Our target was a MafI family immunity protein from Candidatus Saccharibacteria.

Target sequence: MSLTKAIQDYIDKSPYLTNIDVELATMFNDVGEWAVALEHICTILAANGCVLSSQEMAELESLIDKTKKIEYEDFDDAFLNAVKEVSNIHSSRTSV

Starting nanobody, numbered sequentially along the chain: EVQLVESGGGLVQPGGSLRLSCAASDYIESFSIIGWYRQAPGKGREFVAAILRKGSTKYADSVKGRFTISRDNSKNTVYLQMNSLRAEDTAVYYCAAIRRGPVPSLYWGQGTQVTVSS

Computed backbone of the complex, before any changes:
Amino acid sequence: MSLTKAIQDYIDKSPYLTNIDVELATMFNDVGEWAVALEHICTILAANGCVLSSQEMAELESLIDKTKKIEYEDFDDAFLNAVKEVSNIHSSRTSV
Amino acid sequence: EVQLVESGGGLVQPGGSLRLSCAASDYIESFSIIGWYRQAPGKGREFVAAILRKGSTKYADSVKGRFTISRDNSKNTVYLQMNSLRAEDTAVYYCAAIRRGPVPSLYWGQGTQVTVSS
């Protein structure tokens, strides 16, 4: 139920993150910097060209939406660009 | 490169107190997160406490009310005051810091042993 638990579950089951990126995302999440943890995850996924499944993409978008509702803050441009890049990679795999 | 050096560990009786120090080789204000993790033998690393750049503090539930994290910016040092120590607090305590930039950097200290034993 907690956002920290939900983000940690996403981190732990991701097949795309290296050990150092798991450590960084986990440490941000441990201190309640949820947006920063999600930004780091998205930045890595985009930089490595990772192709998320439709379910993985939906879960990530859900975590982003929940974080926005709790923090009452907009994410910065770097984060939003990373999300857009992850989404573009996912869409290009499915384009016809 | 950033160095973090812990000190203040030792042997203490249950119910006792100990203060850990983490001296940083750079300004404490430059870190987005600086704080403490611990690792008991045969267990994974566990979050203990941290200070965020703006000064807010975060604690693991297991230490709330007993441990207090603080910093002295003029000495580039973070402290962990540990009160009401218990056997389960026995661990190696690591200072850890993250500097947020274009690529986040993660720094770990070498660790200091805390042993709570009668």

Every structure and binding change here was computed from modelled interfaces, not measured.

We began with three swaps in the binder, I33D, R100L and P104F. Ile33, in CDR1, had rested on the target's Phe28 and Val31. In CDR3, Arg100 had touched target Val36 and formed a salt bridge with Glu39, while Pro104 lay against target Leu24 and His40. The resulting interface was predicted to be far less stable. No reliable pose emerged. Burying a charge, losing a salt bridge or crowding the loop could each have contributed.

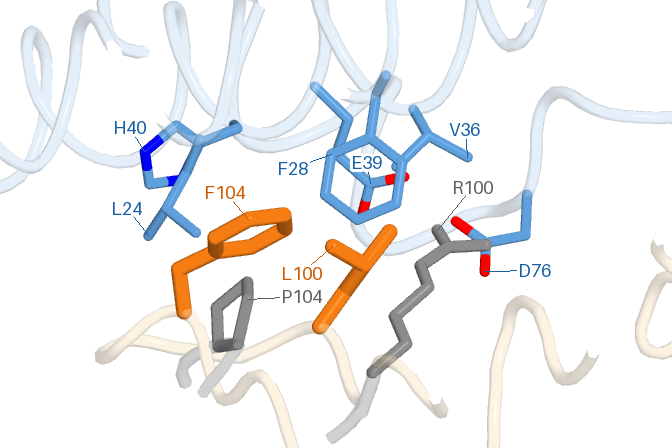
P104F and R100L near target Leu24, Val36, Glu39 and His40, with old side chains gray, new ones orange and target residues blue. Throughout, dashed lines are the polar contacts of just the one model drawn; the text counts only contacts that most of the models share.

I98V shortened a CDR3 residue that sat on the target's Leu24, Met27 and Phe28. The model reported improved binding, and this mutant became the baseline. Valine kept all three partners, although the binder's framework Trp108 lost touch with target Met27. A smaller branched side chain perhaps fitted this hydrophobic patch more comfortably.

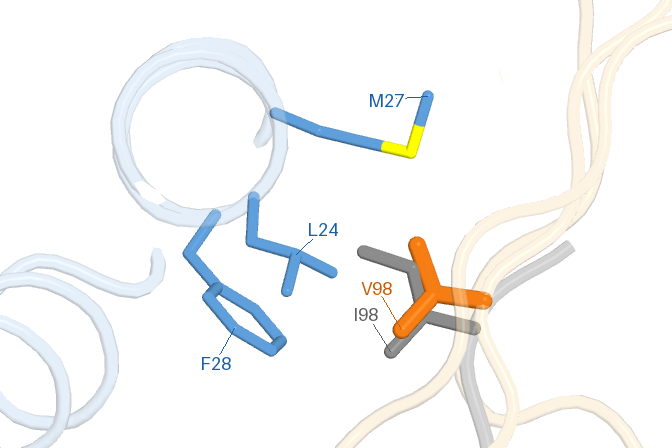
I98V beside target Leu24, Met27 and Phe28.

L106E replaced a CDR3 leucine that covered the target's Ile20, Glu23, Leu24 and Met27. The binder's predicted hold was much weaker. The complex could not be placed with confidence, possibly because the new carboxylate would face target Glu23 amid hydrophobic neighbors.

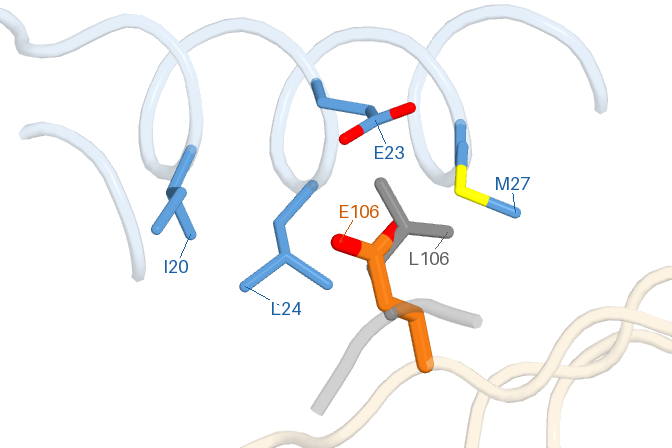
L106E with target Ile20, Glu23, Leu24 and Met27.

L106M changed that same leucine to methionine, leaving the nanobody a weaker binder in the model. Methionine kept target Glu23, Leu24 and Met27 but missed Ile20, while binder Trp108 regained Met27. A flexible chain may have cost more to hold in place without adding a new interaction.

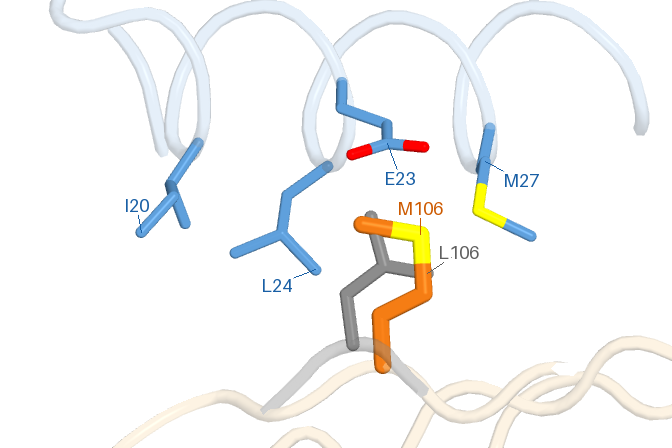
L106M with target Ile20, Glu23, Leu24 and Met27.

I33M changed the CDR1 isoleucine lying on the target's Phe28 and Val31. By prediction, this mutant may well bind far less tightly than the baseline. It gave no dependable pose, suggesting that hydrophobicity alone was not enough here and shape mattered too.

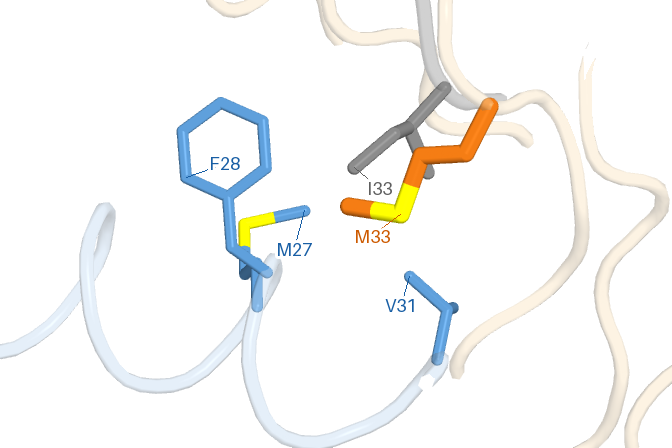
I33M near target Met27, Phe28 and Val31.

I33V trimmed the same isoleucine by one carbon. Computed binding weakened. Valine still reached target Phe28 and Val31, and binder Trp108 recovered its contact with Met27, but the shorter side chain probably filled the space less completely.

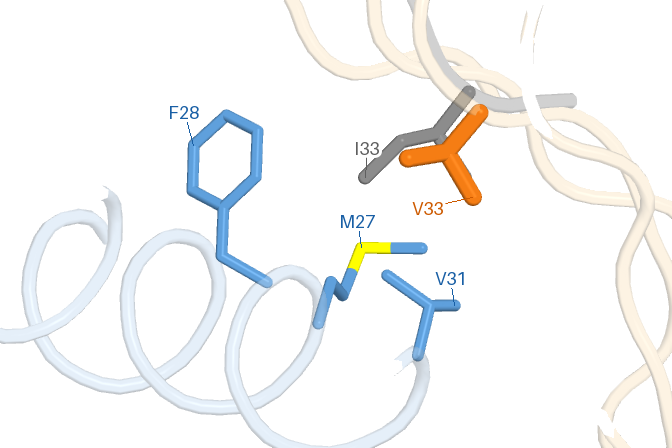
I33V near target Met27, Phe28 and Val31.

V98P put proline in place of the binder's valine over target Leu24, Met27 and Phe28. The modelled interface was much less stable, with no trustworthy pose. Proline lacks a backbone NH and restricts the chain, so it may have distorted the base of CDR3.

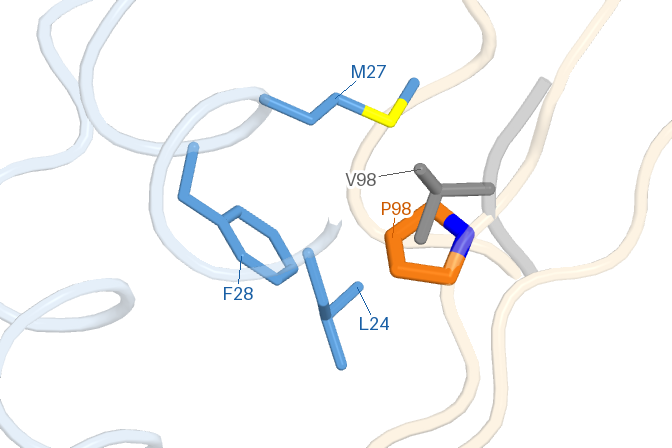
V98P beside target Leu24, Met27 and Phe28.

G101Y altered a CDR3 glycine that had no consistent contact with the target. The prediction was improved binding, and the swap joined I98V in the baseline. Tyrosine made no consistent contact either, though binder Trp108 returned to target Met27. The contacts did not really explain the gain; replacing glycine may have steadied the loop.

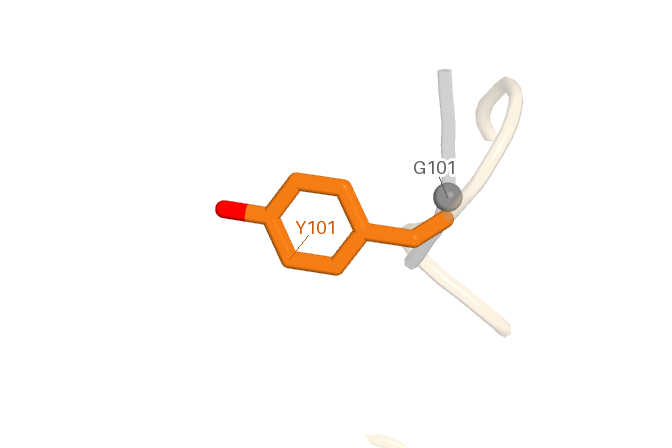
G101Y, with no target residue close enough to draw.

L106S placed a small polar residue where the binder's leucine had covered target Ile20, Glu23, Leu24 and Met27. The predicted hold was about unchanged, so the baseline stayed. Serine hydrogen-bonded to Glu23 and kept Met27. Elsewhere, binder Arg100 reached target Phe28 and binder Trp108 reached Glu23, while binder Val98 lost Leu24. The hydrogen bond and these adjustments apparently offset the lost packing.

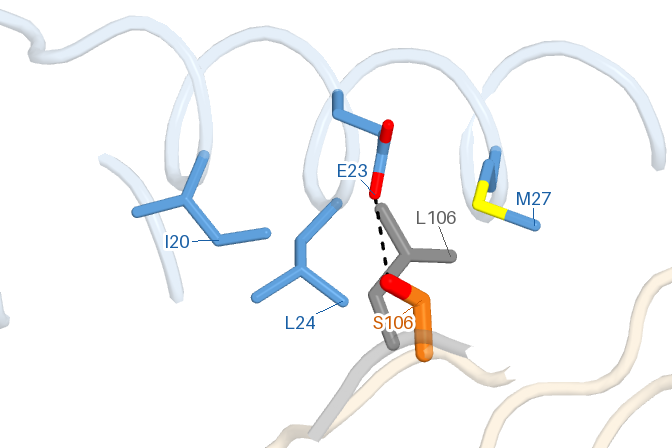
L106S with target Ile20, Glu23, Leu24 and Met27.

The next mutant combined I33M, P104M and L106E. The binder's Ile33 had touched target Phe28 and Val31, its Pro104 had touched Leu24 and His40, and its Leu106 had spanned Ile20, Glu23, Leu24 and Met27. Together the swaps made a far weaker predicted binder. Met33 traded target Phe28 for Met27, Met104 added Phe28, and Glu106 lost Met27 and sat close to the like-charged Glu23. Binder Ser32 gained target Phe28, and binder Arg45 formed a salt bridge with Glu23. I33M and L106E had each fared badly alone, so we could not judge P104M.

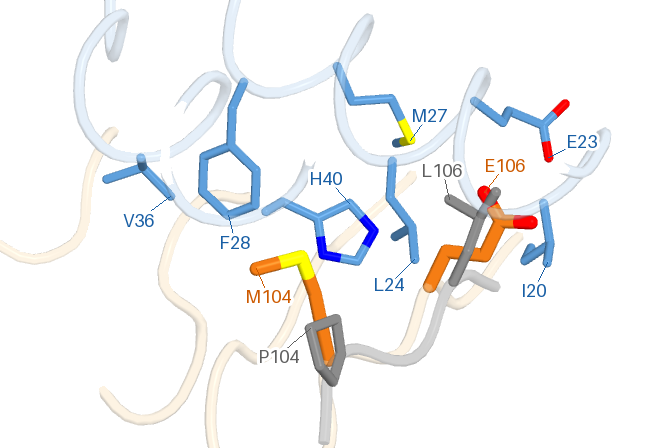
L106E and P104M near target Glu23, Leu24, Phe28 and His40.

L52N, R100Y and S105I also came together. Leu52, in CDR2, had lain against the target's Val31 and Glu33. In CDR3, Arg100 had engaged target Val36 and Glu39, and Ser105 had only grazed Leu24. The model suggested much looser binding than the baseline's. No convincing pose was found. Losing the salt bridge or the leucine's packing were plausible causes that we could not separate.

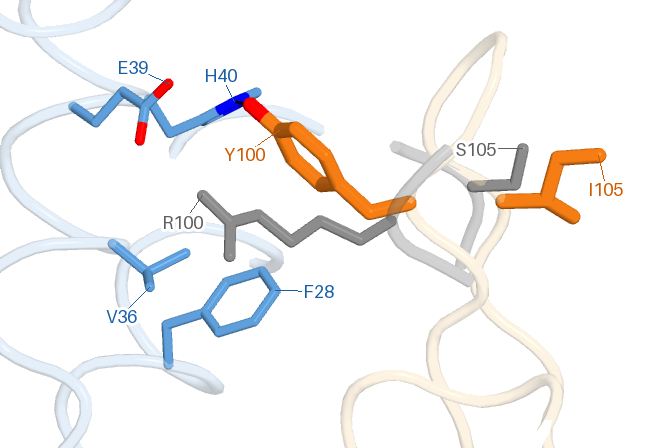
R100Y and S105I near target Phe28, Val36, Glu39 and His40.

L52Q, S105N and L106Y changed the binder residues that met target Val31 and Glu33, skimmed Leu24, and covered the patch around Glu23, respectively. Predicted binding fell sharply. Gln52 hydrogen-bonded to target Glu33 but gave up Val31, Asn105 stayed peripheral, and Tyr106 kept the leucine's partners. Binder Arg45 paired with target Glu23 and binder Arg100 gained Phe28, while binder Val98 lost Leu24. Lost cover on Val31 or the tyrosine's bulk may have outweighed the new bonds.

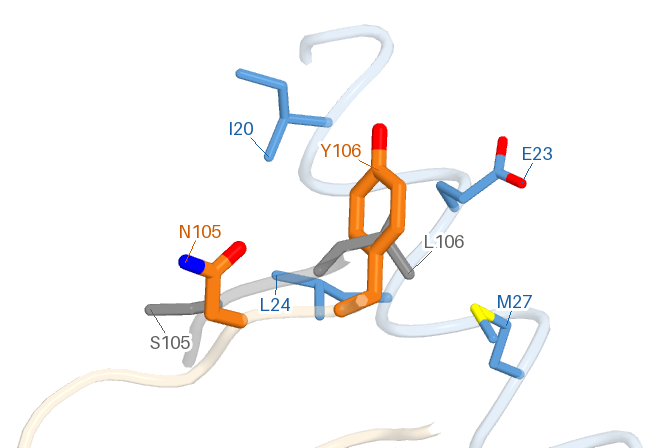
L106Y and S105N near target Ile20, Glu23, Leu24 and Met27.

I33L, L52I and R100N replaced the binder residues touching target Phe28 and Val31, Val31 and Glu33, and Val36 and Glu39, respectively. The computed interface was far less stable. Leu33 moved from target Phe28 to Met27, while Ile52 kept both partners. Asn100 touched only Phe28, and binder Pro104 lost target Leu24. The missing salt bridge and the altered fit at binder position 33 were both suspects.

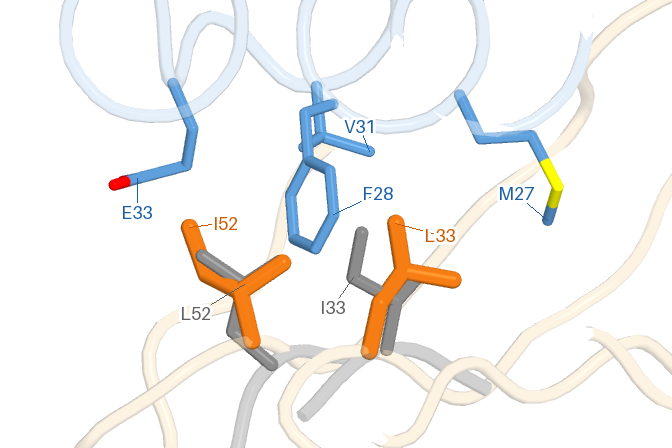
I33L and L52I near target Met27, Phe28, Val31 and Glu33.

S105T added a methyl group to the CDR3 serine that brushed the target's Leu24. The model showed essentially unaltered binding, and the swap was not kept. Threonine also just brushed Leu24, presumably too far out to matter.

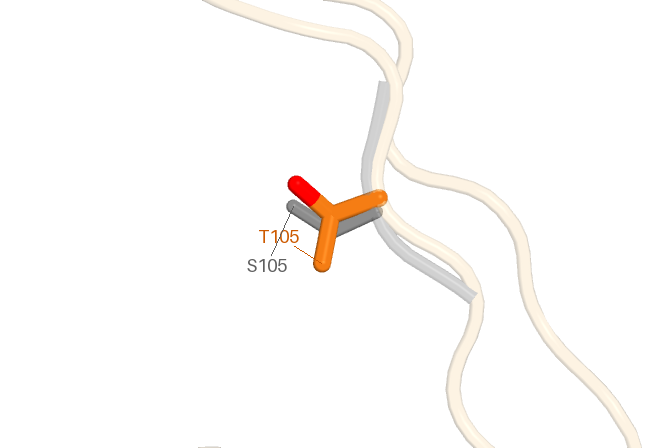
S105T, with no target residue close enough to draw.

S32A removed the hydroxyl from a CDR1 serine at the edge of the target's Phe28. The expected hold was about the same, and the baseline stood. Alanine made equally marginal contact, suggesting that the hydroxyl contributed little.

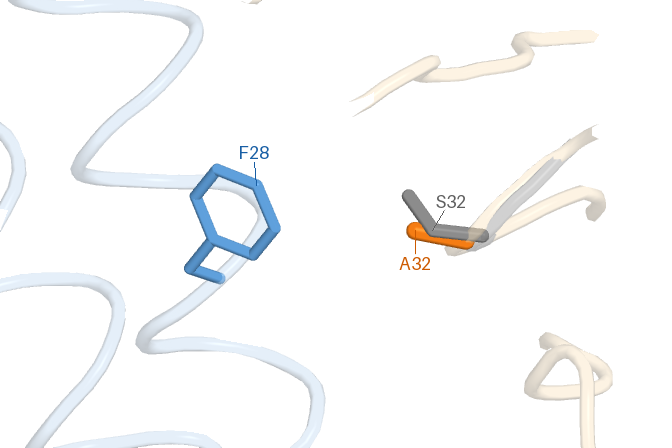
S32A beside target Phe28.

Then came K54D with S105T and L106S. Lys54, in CDR2, had no lasting target contact, binder Ser105 grazed target Leu24, and binder Leu106 covered Ile20, Glu23, Leu24 and Met27. The swaps left the nanobody a stronger predicted binder, and all three were kept. Asp54 made no lasting contact, Thr105 stayed marginal, and Ser106 hydrogen-bonded to target Glu23 while touching Met27. Binder Arg100 and Pro104 gained target Phe28, binder Trp108 gained Glu23, and binder Val98 lost Leu24. S105T and L106S had each been neutral alone, which pointed to K54D or to the combination, but K54D was never tested by itself.

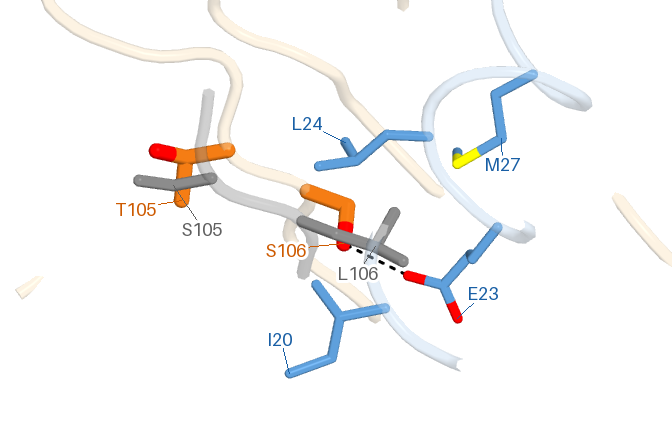
L106S and S105T near target Ile20, Glu23, Leu24 and Met27.

That mutant, carrying K54D, I98V, G101Y, S105T and L106S, was the best overall. It was predicted to bind far better than the starting nanobody, with moderate confidence in the modelled interface.

Final sequence: EVQLVESGGGLVQPGGSLRLSCAASDYIESFSIIGWYRQAPGKGREFVAAILRDGSTKYADSVKGRFTISRDNSKNTVYLQMNSLRAEDTAVYYCAAVRRYPVPTSYWGQGTQVTVSS

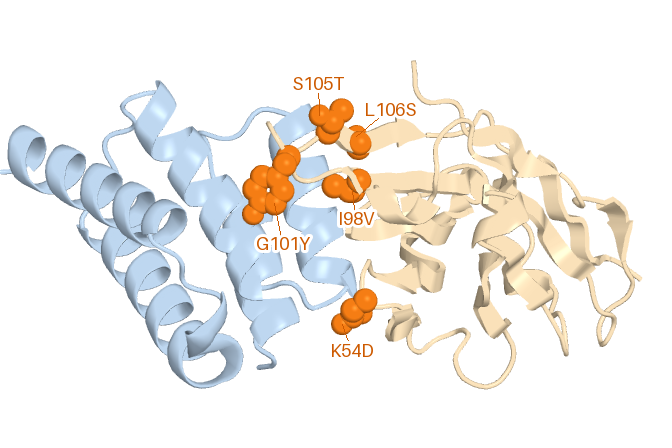
The final complex, with the target pale blue, the binder pale orange and side chains that differ from the start as orange spheres.

So what did this target want? The predictions favored compact hydrophobic side chains over its helical patch of Leu24, Met27, Phe28 and Val31. In the binder, that meant isoleucine at 33, where both valine and methionine did worse, and valine at 98. Binder Pro104 covered target Leu24, Phe28 and His40, while binder Phe47, Leu52 and Lys58 gathered around Val31.

Around that patch, the favored design met the target's acidic residues with positive charges or hydrogen-bond donors. Binder Arg100 paired with Glu39, Tyr37 with Asp30, and Arg45, Ser106 and Trp108 with Glu23. Position 106 accepted either leucine's packing or serine's hydrogen bond. Binder positions 32 and 105 tolerated conservative swaps, and tyrosine at 101 helped without steady contact.

The predictions argued against glutamate or methionine at binder position 106, proline at 98 and reshaping Ile33. They also favored keeping Leu52, Arg100 and Pro104, though less certainly, since those were only ever changed alongside other residues.